# Side-chain swaps in a nanobody against a bacterial protein

The target is a bacterial pyridoxamine 5'-phosphate oxidase N-terminal domain-containing protein.

Target sequence: MPLSPDVRALLEEPNFAHLATLMPDGSPHSAPVWVGVEGDRILIATGDGSLKGKNTKRDPRVSLSVVAMDNPYREAQLRGRVVERRPDPKLEVIDRISRKYTGKEFSMRGNPEQRVVLVIEVERARYTVLPFRHALPKHG

Starting nanobody, numbered sequentially: QVQLVESGGGLVQVGGSLRLSCVVSGSTFSSYPIGWYRQAPGKRREMVADIYSSGYTNYAGSVKGRFTISRDNAKKTSYLQMNNVKPEDTGVYYCRLGWTDRYWGQGTQVTVSS

Co-folded model of the target and the binder:
């Protein structure tokens, strides 16, 4: 589906997305991930043998929860499926994603032949800005 | 077929300004990130700036506050405005379309002289 401007902005900014995948027994698993956007599809770079790599190979259904780093009440909820598993053995996609989030190329360069990009087609999306002010933790 | 063509390079004095352009043909432009990279002799190609379809921008620390990336989706063009240039800005500047190393321009030379 086409991404709305608000959802696109949230995904293109360096926010963590929380990816939910299905375990072999059907139970949910969730983990924070980096994301990119290509056209109207979401890119997640991972290892092919990772838990999210294995889970999505067996069952392509996923969801994503995203909040903005600068306003945790600017949020999106997305449902979709992995429609492509694109090899990235030269680490090209993960390097550009890494530069977005950290300013540097991806540092974990072992096993490049196992690197893949999960390409997610979005089927449903909801964008909300909740009217709250966040209390920041105090650190010394 | 996707083609990217950089222009606007040349000789510029330290502290001066230069505007680079990258024209993209043969593909969708508006939904993909555009990046500018540079390469000095004997060094690796390095990221200078990215602009995403939403308008979000990201800059290398060495150019923040001096360079501005922009895009005009109607003209399928990205611009890199280089202000207050320094000798270390000398190099070949490349534009890049998308997430892989598949679509690059030919490069345009920028030389900063004192």
């Amino acid at each position: 589906m086409p991404l709305s401007p608000d959802v696109r902005a949230l995904l293109e900014e360096p926010n963590f997305a929380h990816l939910a995948t299905l375990m072999p027994d059907g139970s949910p698993h969730s983990a924070p991930v980096w994301v990119g956007v290509e056209g109207d599809r979401i890119l997640i770079a991972t290892g092919d043998g990772s838990l999210k790599g294995k889970n999505t190979k067996r069952d392509p259904r996923v969801s994503l929860s995203v909040v903005a780093m600068d306003n945790p009440y600017r949020e999106a909820q997305l449902r979709g499926r992995v429609v492509e598993r694109r090899p990235d053995p030269k680490l090209e996609v993960i390097d550009r994603i890494s530069r977005k989030y950290t300013g540097k190329e991806f540092s974990m360069r072992g096993n490049p032949e196992q690197r893949v990009v999960l390409v997610i087609e979005v089927e449903r999306a909801r964008y909300t800005v909740l009217p709250f002010r966040h209390a920041l933790p105090k650190h010394g | 077929q996707v083609q990217l063509v950089e222009s606007g390079g040349g000789l510029v004095q330290v502290g001066g300004s230069l505007r680079l352009s990258c024209v993209v043909s043969g593909s969708t432009f508006s939904s993909y990130p555009i990046g500018w990279y540079r390469q000095a002799p004997g060094k690796r190609r390095e990221m200078v700036a990215d602009i995403y379809s939403s308008g979000y921008t990201n800059y290398a620390g060495s150019v923040k506050g001096r360079f501005t990336i922009s895009r005009d989706n109607a003209k399928k063009t990205s611009y890199l405005q280089m202000n207050n240039v320094k000798p270390e800005d000398t190099g070949v500047y490349y534009c890049r379309l998308g997430w892989t190393d598949r679509y690059w321009g030919q490069g345009t030379q920028v030389t900063v002289s004192s």

All structures and binding outcomes here are computed predictions, not measurements.

## Step 1: Y52E

With Y52E, predicted binding weakens sharply. The binder's Y52, in the CDR2 loop, rests against target E12, and with glutamate there the model finds no convincing way to dock. Losing the ring and bringing two acids together are both likely costs. The starting design remains the running best.

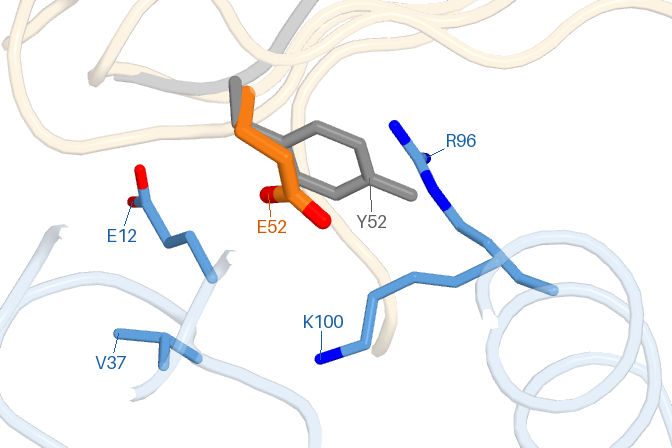
Y52E near target E12, V37, R96 and K100, with the old side chain gray, the new one orange and target residues blue. Here and below, any dashes link polar atoms that lie close in one sampled model; the discussion ignores those that don't recur across predictions.

## Step 2: N58S and G98K

The predicted affinity conferred by N58S and G98K roughly equals that of the running best, so neither is kept. N58 in CDR2 had hydrogen-bonded to the backbone of target R99, and the backbone of G98 in CDR3 to target R96. Now S58 only grazes target R81, and K98 has no stable partner. The binder docks differently, so the tie says little about what the original site tolerates.

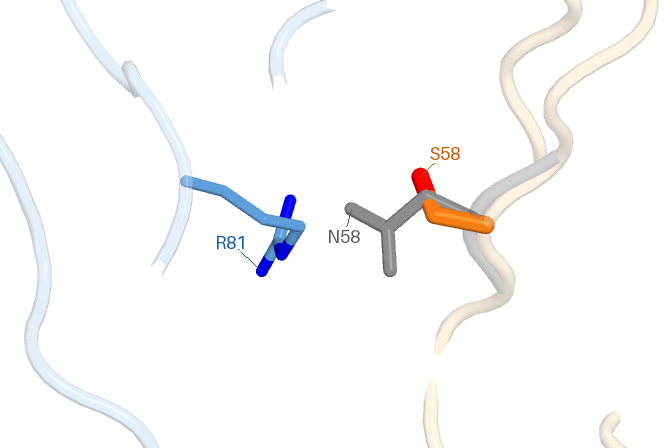
N58S near target R81, with the old binder overlaid on the new pose.

## Step 3: P33G and S53V

Together, P33G and S53V are expected to leave this binder less able to bind the target. In CDR1, glycine gives up most of proline's contact with target R96. In CDR2, valine meets target R8 and keeps the backbone hydrogen bond to target E12, but lacks the hydroxyl that made a second one. Binder S31 and D101 also lose packing. Either swap could be responsible.

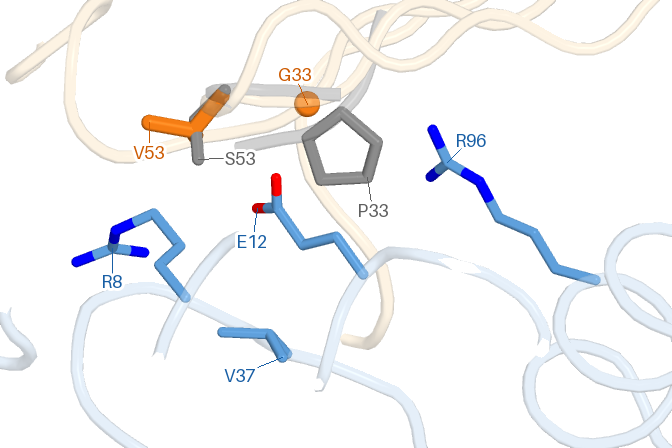
P33G and S53V with target R8, E12, V37 and R96.

## Step 4: N58V

Should N58V be made, recognition of the target is predicted to improve. This CDR2 position trades its hydrogen bond to the backbone of target R99 for packing against R99 and K100. Arginine and lysine carry their charges on long hydrocarbon stems, which plausibly suit a small nonpolar neighbor. Elsewhere, the binder's own R96 gains a salt bridge to target E92. N58V is carried forward.

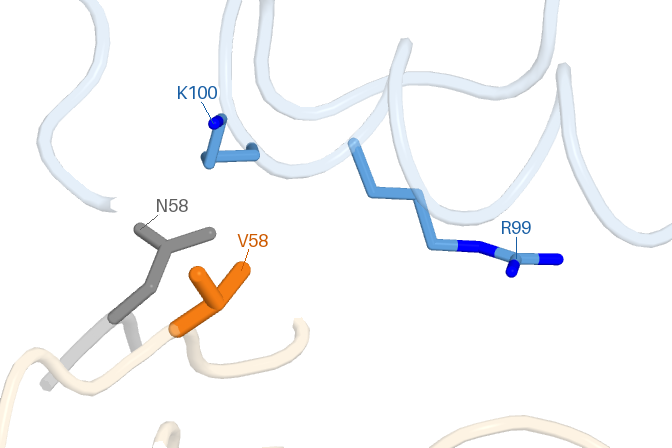
N58V beside target R99 and K100.

## Step 5: Y52W

Should the binder carry Y52W, its affinity is expected to rise. In the running best, tyrosine lies against target E12 and K100. Tryptophan keeps both and reaches G36 too, suggesting that its broader ring fills the space better. Binder S53 also gains a hydrogen bond to target R8, S54 packs against target E12, and D101 forms a salt bridge with target K90. Y52W joins the running best.

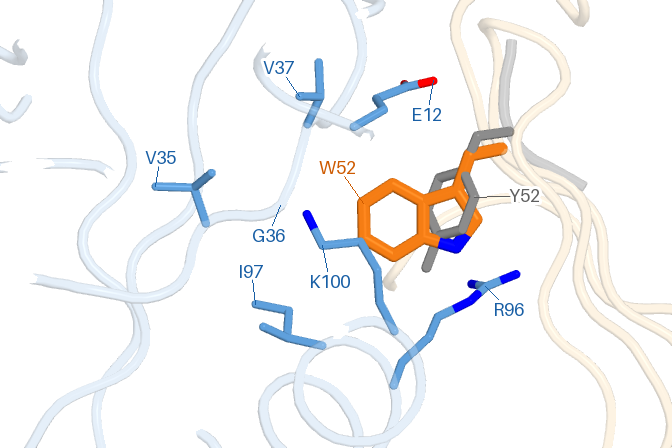
Y52W among target residues including E12, G36 and K100.

## Step 6: S53E

With S53E, modelled binding weakens greatly. The binder's serine hydrogen-bonds to both R8 and E12 on the target. Glutamate makes a salt bridge with R8 and retains the backbone bond to E12, but puts a negative charge beside that acid. Repulsion and added bulk probably outweigh the new bridge, and binder Y32 and S54 lose some packing as well.

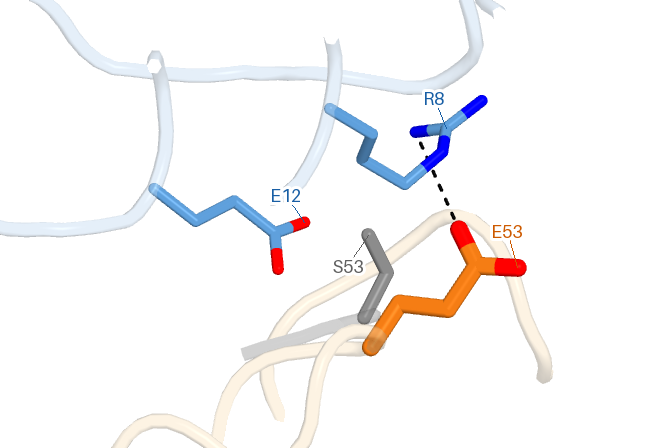
S53E with target R8 and E12.

## Step 7: P33Q

The computed affinity conferred by P33Q trails that of the running best. Both residues lean on target R96, so that contact does not explain the drop. The cost may be indirect: binder S54 loses packing against target E12, W99 loses target G36, and D101 loses its salt bridge to target K90.

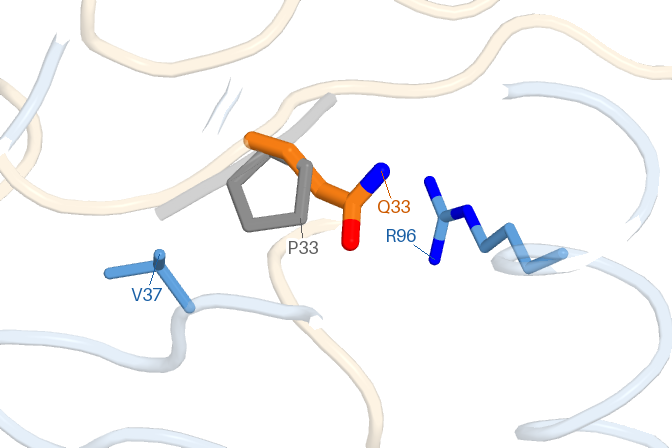
P33Q near target V37 and R96.

## Step 8: W52R

W52R is predicted to leave this binder far less able to bind the target. Tryptophan had covered target E12, G36 and K100, whereas arginine yields no reliable bound arrangement. Although it could in principle pair with E12, it probably makes a poor substitute for a broad ring, and K100 may repel it.

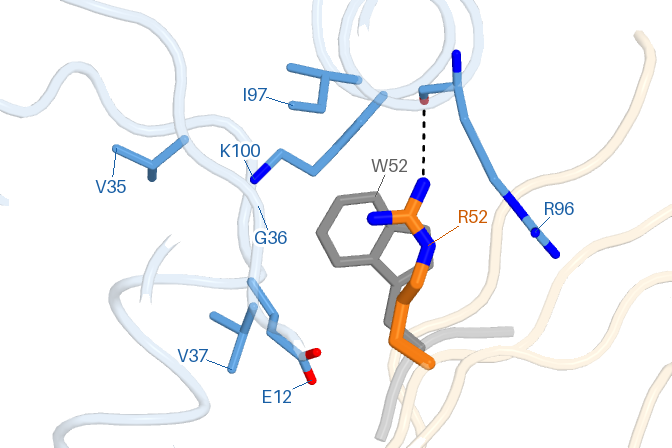
W52R amid target residues including E12, G36, R96 and K100.

## Step 9: P33G and S53T

Should P33G and S53T be made, modelled recognition deteriorates badly. Threonine preserves serine's hydrogen bonds to target R8 and E12. The visible losses are in CDR1: G33 scarcely reaches target R96, S31 stops packing against target G39, and Y32 leaves target E38 and G39. Glycine may loosen the loop, though a cost from threonine's extra methyl cannot be excluded.

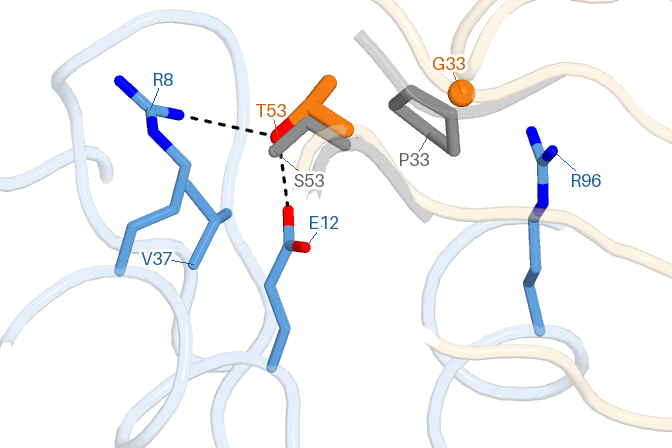
P33G and S53T with target R8, E12, V37 and R96.

## Step 10: W52R and W99N

Should the binder carry W52R and W99N, its predicted affinity falls steeply, and no dependable docking emerges. W99, in CDR3, had nestled among target G36, V37, E38, L43, V93, R96 and I97, hydrogen-bonding to the V37 backbone. Asparagine seems too small and polar for that largely hydrophobic patch. However, W52R alone already disrupts docking, so the cost of W99N is unknown.

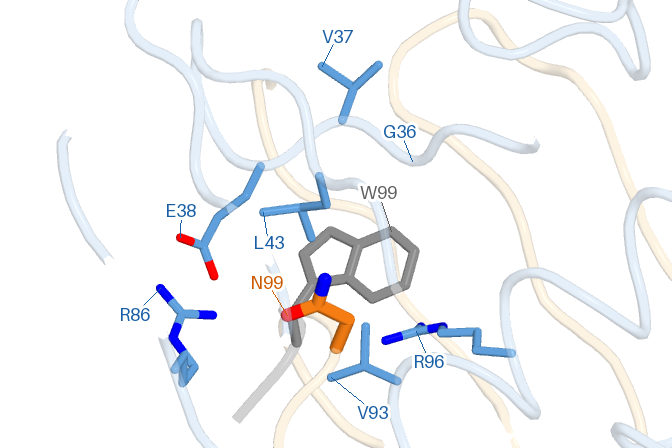
W99N overlaid on the earlier pose, with target residues including V37, L43 and V93.

## Step 11: Y32F and G98P

With Y32F and G98P, predicted binding weakens substantially. In CDR1, phenylalanine keeps tyrosine's contacts with target E38 and G39. Proline loses the backbone hydrogen bond from position 98 to target R96, and neighboring W99 loses its hold on target G36 and V37, though W52 gains contact with target R96. A distorted CDR3 is a reasonable guess, but neither swap is tested alone.

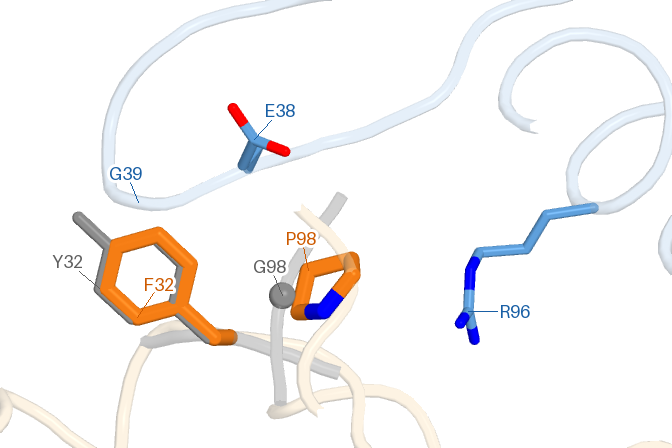
Y32F and G98P with target E38, G39 and R96.

## Step 12: S31K and P33I

The predicted affinity conferred by S31K and P33I exceeds that of the running best. In CDR1, K31 keeps serine's packing and backbone hydrogen bond with target G39, adds a salt bridge to D40, and lies against R8 despite their like charges. I33 takes over proline's contact with target R96.

Binder W99 loses packing against target V37, and D101 loses its bridge to target K90. Fuller CDR1 packing may compensate, but the credit belongs to the pair. Both swaps are carried forward.

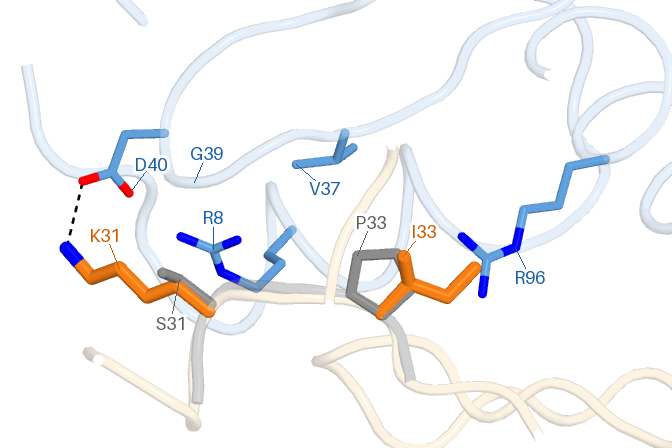
S31K and P33I with target R8, V37, G39, D40 and R96.

## Step 13: W52Y

W52Y is expected to leave this binder much less able to bind the target. Without tryptophan against target E12, G36 and K100, the model cannot place the binder with confidence. Tyrosine did support docking earlier, so the altered CDR1 may make the larger ring more important. The contacts do not show why.

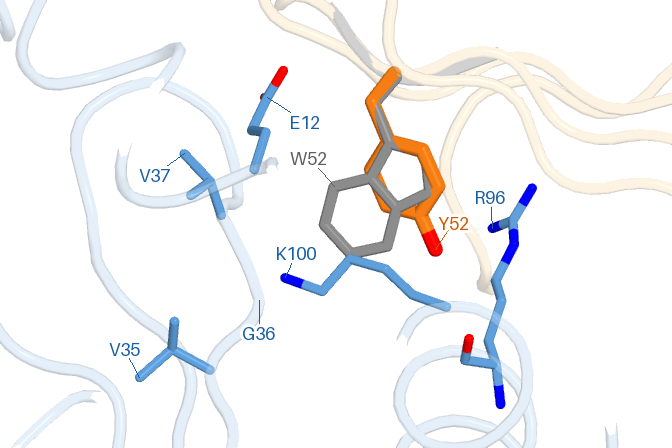
W52Y overlaid on the earlier pose, with target residues including E12, G36 and K100.

## Step 14: K31L

Should K31L be made, predicted recognition continues essentially unaltered. Leucine drops the contacts with target R8 and D40, salt bridge included, yet retains the packing and backbone hydrogen bond at G39. Lysine's charge therefore seems dispensable, perhaps because repulsion from R8 offsets attraction to D40. The running best keeps K31.

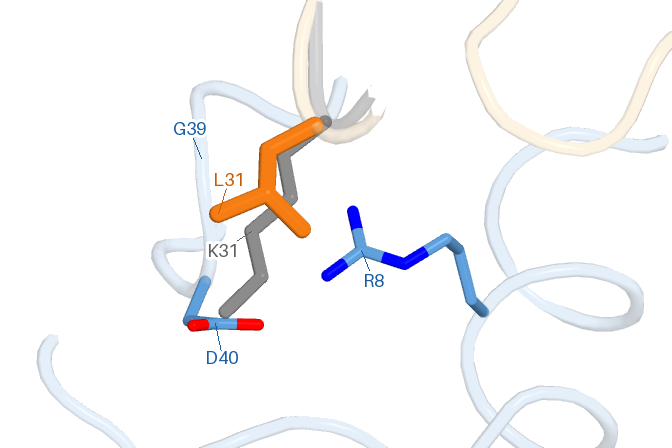
K31L beside target R8, G39 and D40.

## Step 15: S53M

Should the binder carry S53M, its computed affinity drops sharply. Methionine touches target E12 and V37 and keeps the backbone bond to E12, but cannot replace serine's side-chain hydrogen bonds to R8 and E12. Binder K31 and Y32 also lose packing. This position appears to favor a small hydroxyl over extra bulk.

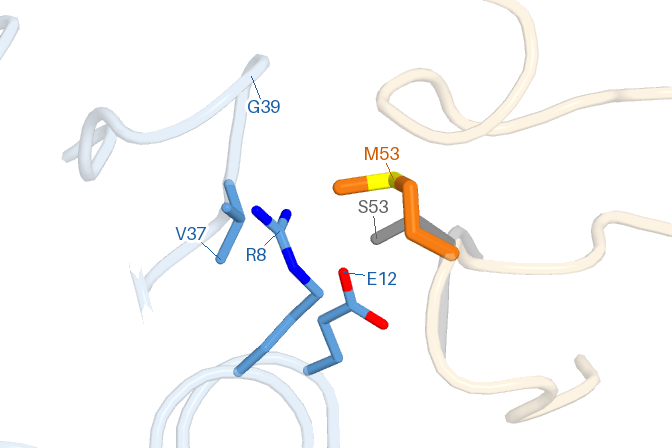
S53M with target R8, E12, V37 and G39.

## Step 16: G35D and G98Q

With G35D and G98Q, predicted binding weakens severely, leaving no trustworthy pose. G35 in CDR1 had only brushed target R96, while G98 bonded to it through the backbone. Side chains at these glycines might crowd the interface or reshape the loops, but their effects cannot be separated.

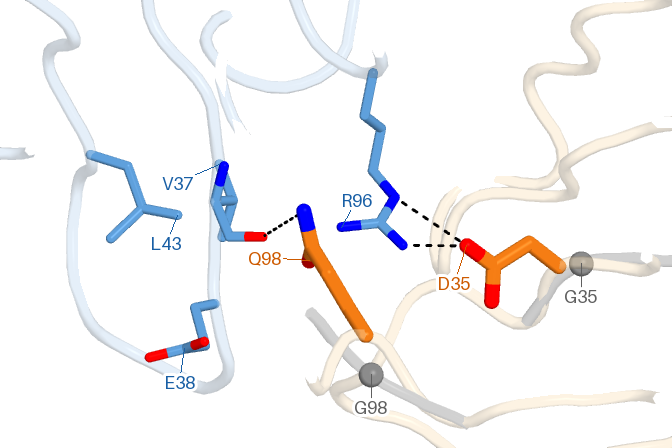
G35D and G98Q with target V37, E38, L43 and R96.

## Step 17: R96E

The modelled affinity conferred by R96E trails that of the running best. Binder R96, in CDR3, pairs with target E92 but sits near the like-charged target R96. Glutamate bridges to that arginine instead, while binder R102 picks up target E92 and T100 meets target R86. Binder D50 loses packing against target R96, but the changes mostly look favorable and do not readily explain the decline.

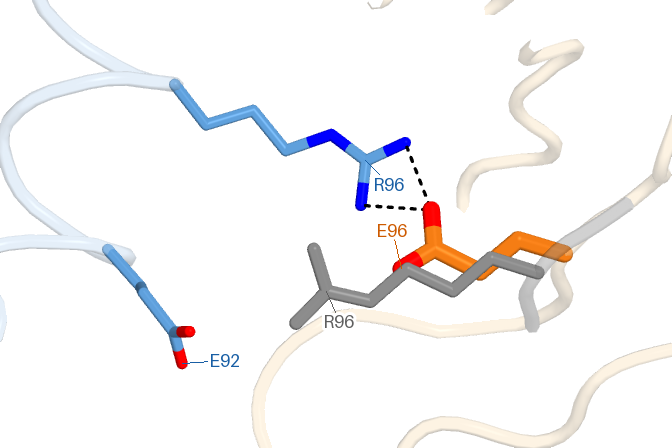
Binder R96E with target E92 and R96.

## Step 18: G35Y and S54I

Together, G35Y and S54I are predicted to leave this binder far less able to bind, with no well-defined complex. S54 in CDR2 had sat against target A9 and hydrogen-bonded to target E12 through both backbone and side chain. Isoleucine removes the hydroxyl, while tyrosine adds considerable bulk near target R96. Either could account for the loss.

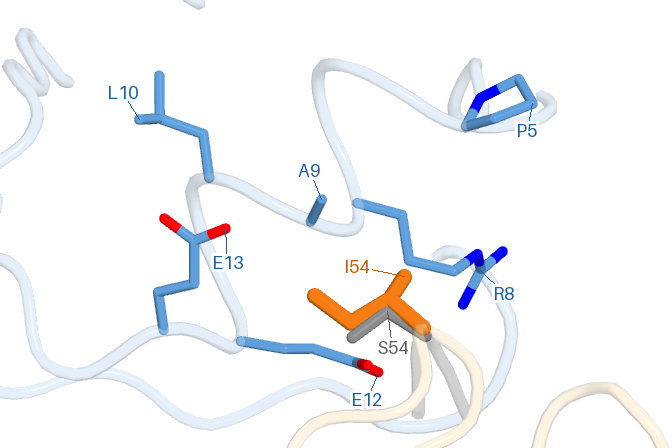
S54I overlaid on the earlier pose, with target residues including R8, A9 and E12.

## The final design

The overall best carries S31K, P33I, Y52W and N58V. It is predicted to bind far better than the start, with a confidently modelled interface.

Final sequence: QVQLVESGGGLVQVGGSLRLSCVVSGSTFSKYIIGWYRQAPGKRREMVADIWSSGYTVYAGSVKGRFTISRDNAKKTSYLQMNNVKPEDTGVYYCRLGWTDRYWGQGTQVTVSS

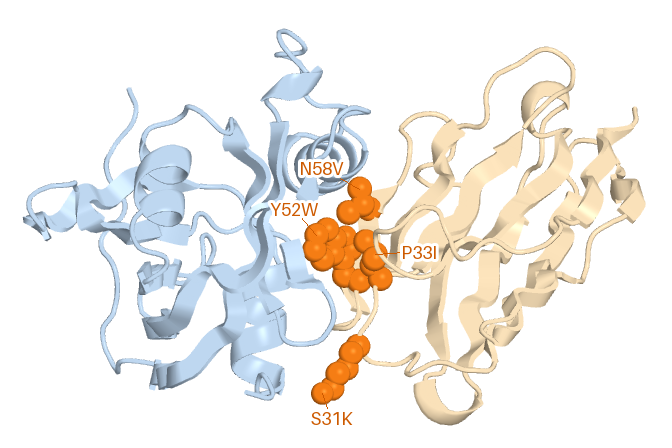
The final complex, with the target pale blue, the binder pale orange and the changed side chains as orange spheres.

## What this target wants

In CDR2, the predictions favor tryptophan at 52 against target E12, G36 and K100, and a small nonpolar valine at 58 against target R99 and K100. Between them, serines at 53 and 54 hydrogen-bond to target E12, with the stronger evidence at 53.

In CDR3, the favored design keeps W99 in the target's hydrophobic patch, glycine at 98, and arginine at 96 opposite target E92. Target R96 is held by the G98 backbone, a salt bridge from binder D50 and a nonpolar residue at 33. Binder position 31 accepts lysine or leucine, both retaining the backbone bond to target G39.

The predictions argue against charge at 52, bulkier replacements at 53 and glutamine at 33. Paired swaps also cast doubt on glycine at 33, proline or glutamine at 98, and larger residues at 35. A new salt bridge alone is a poor guide here: the modelled gains come with added packing that preserves the hydrogen bonds around target E12.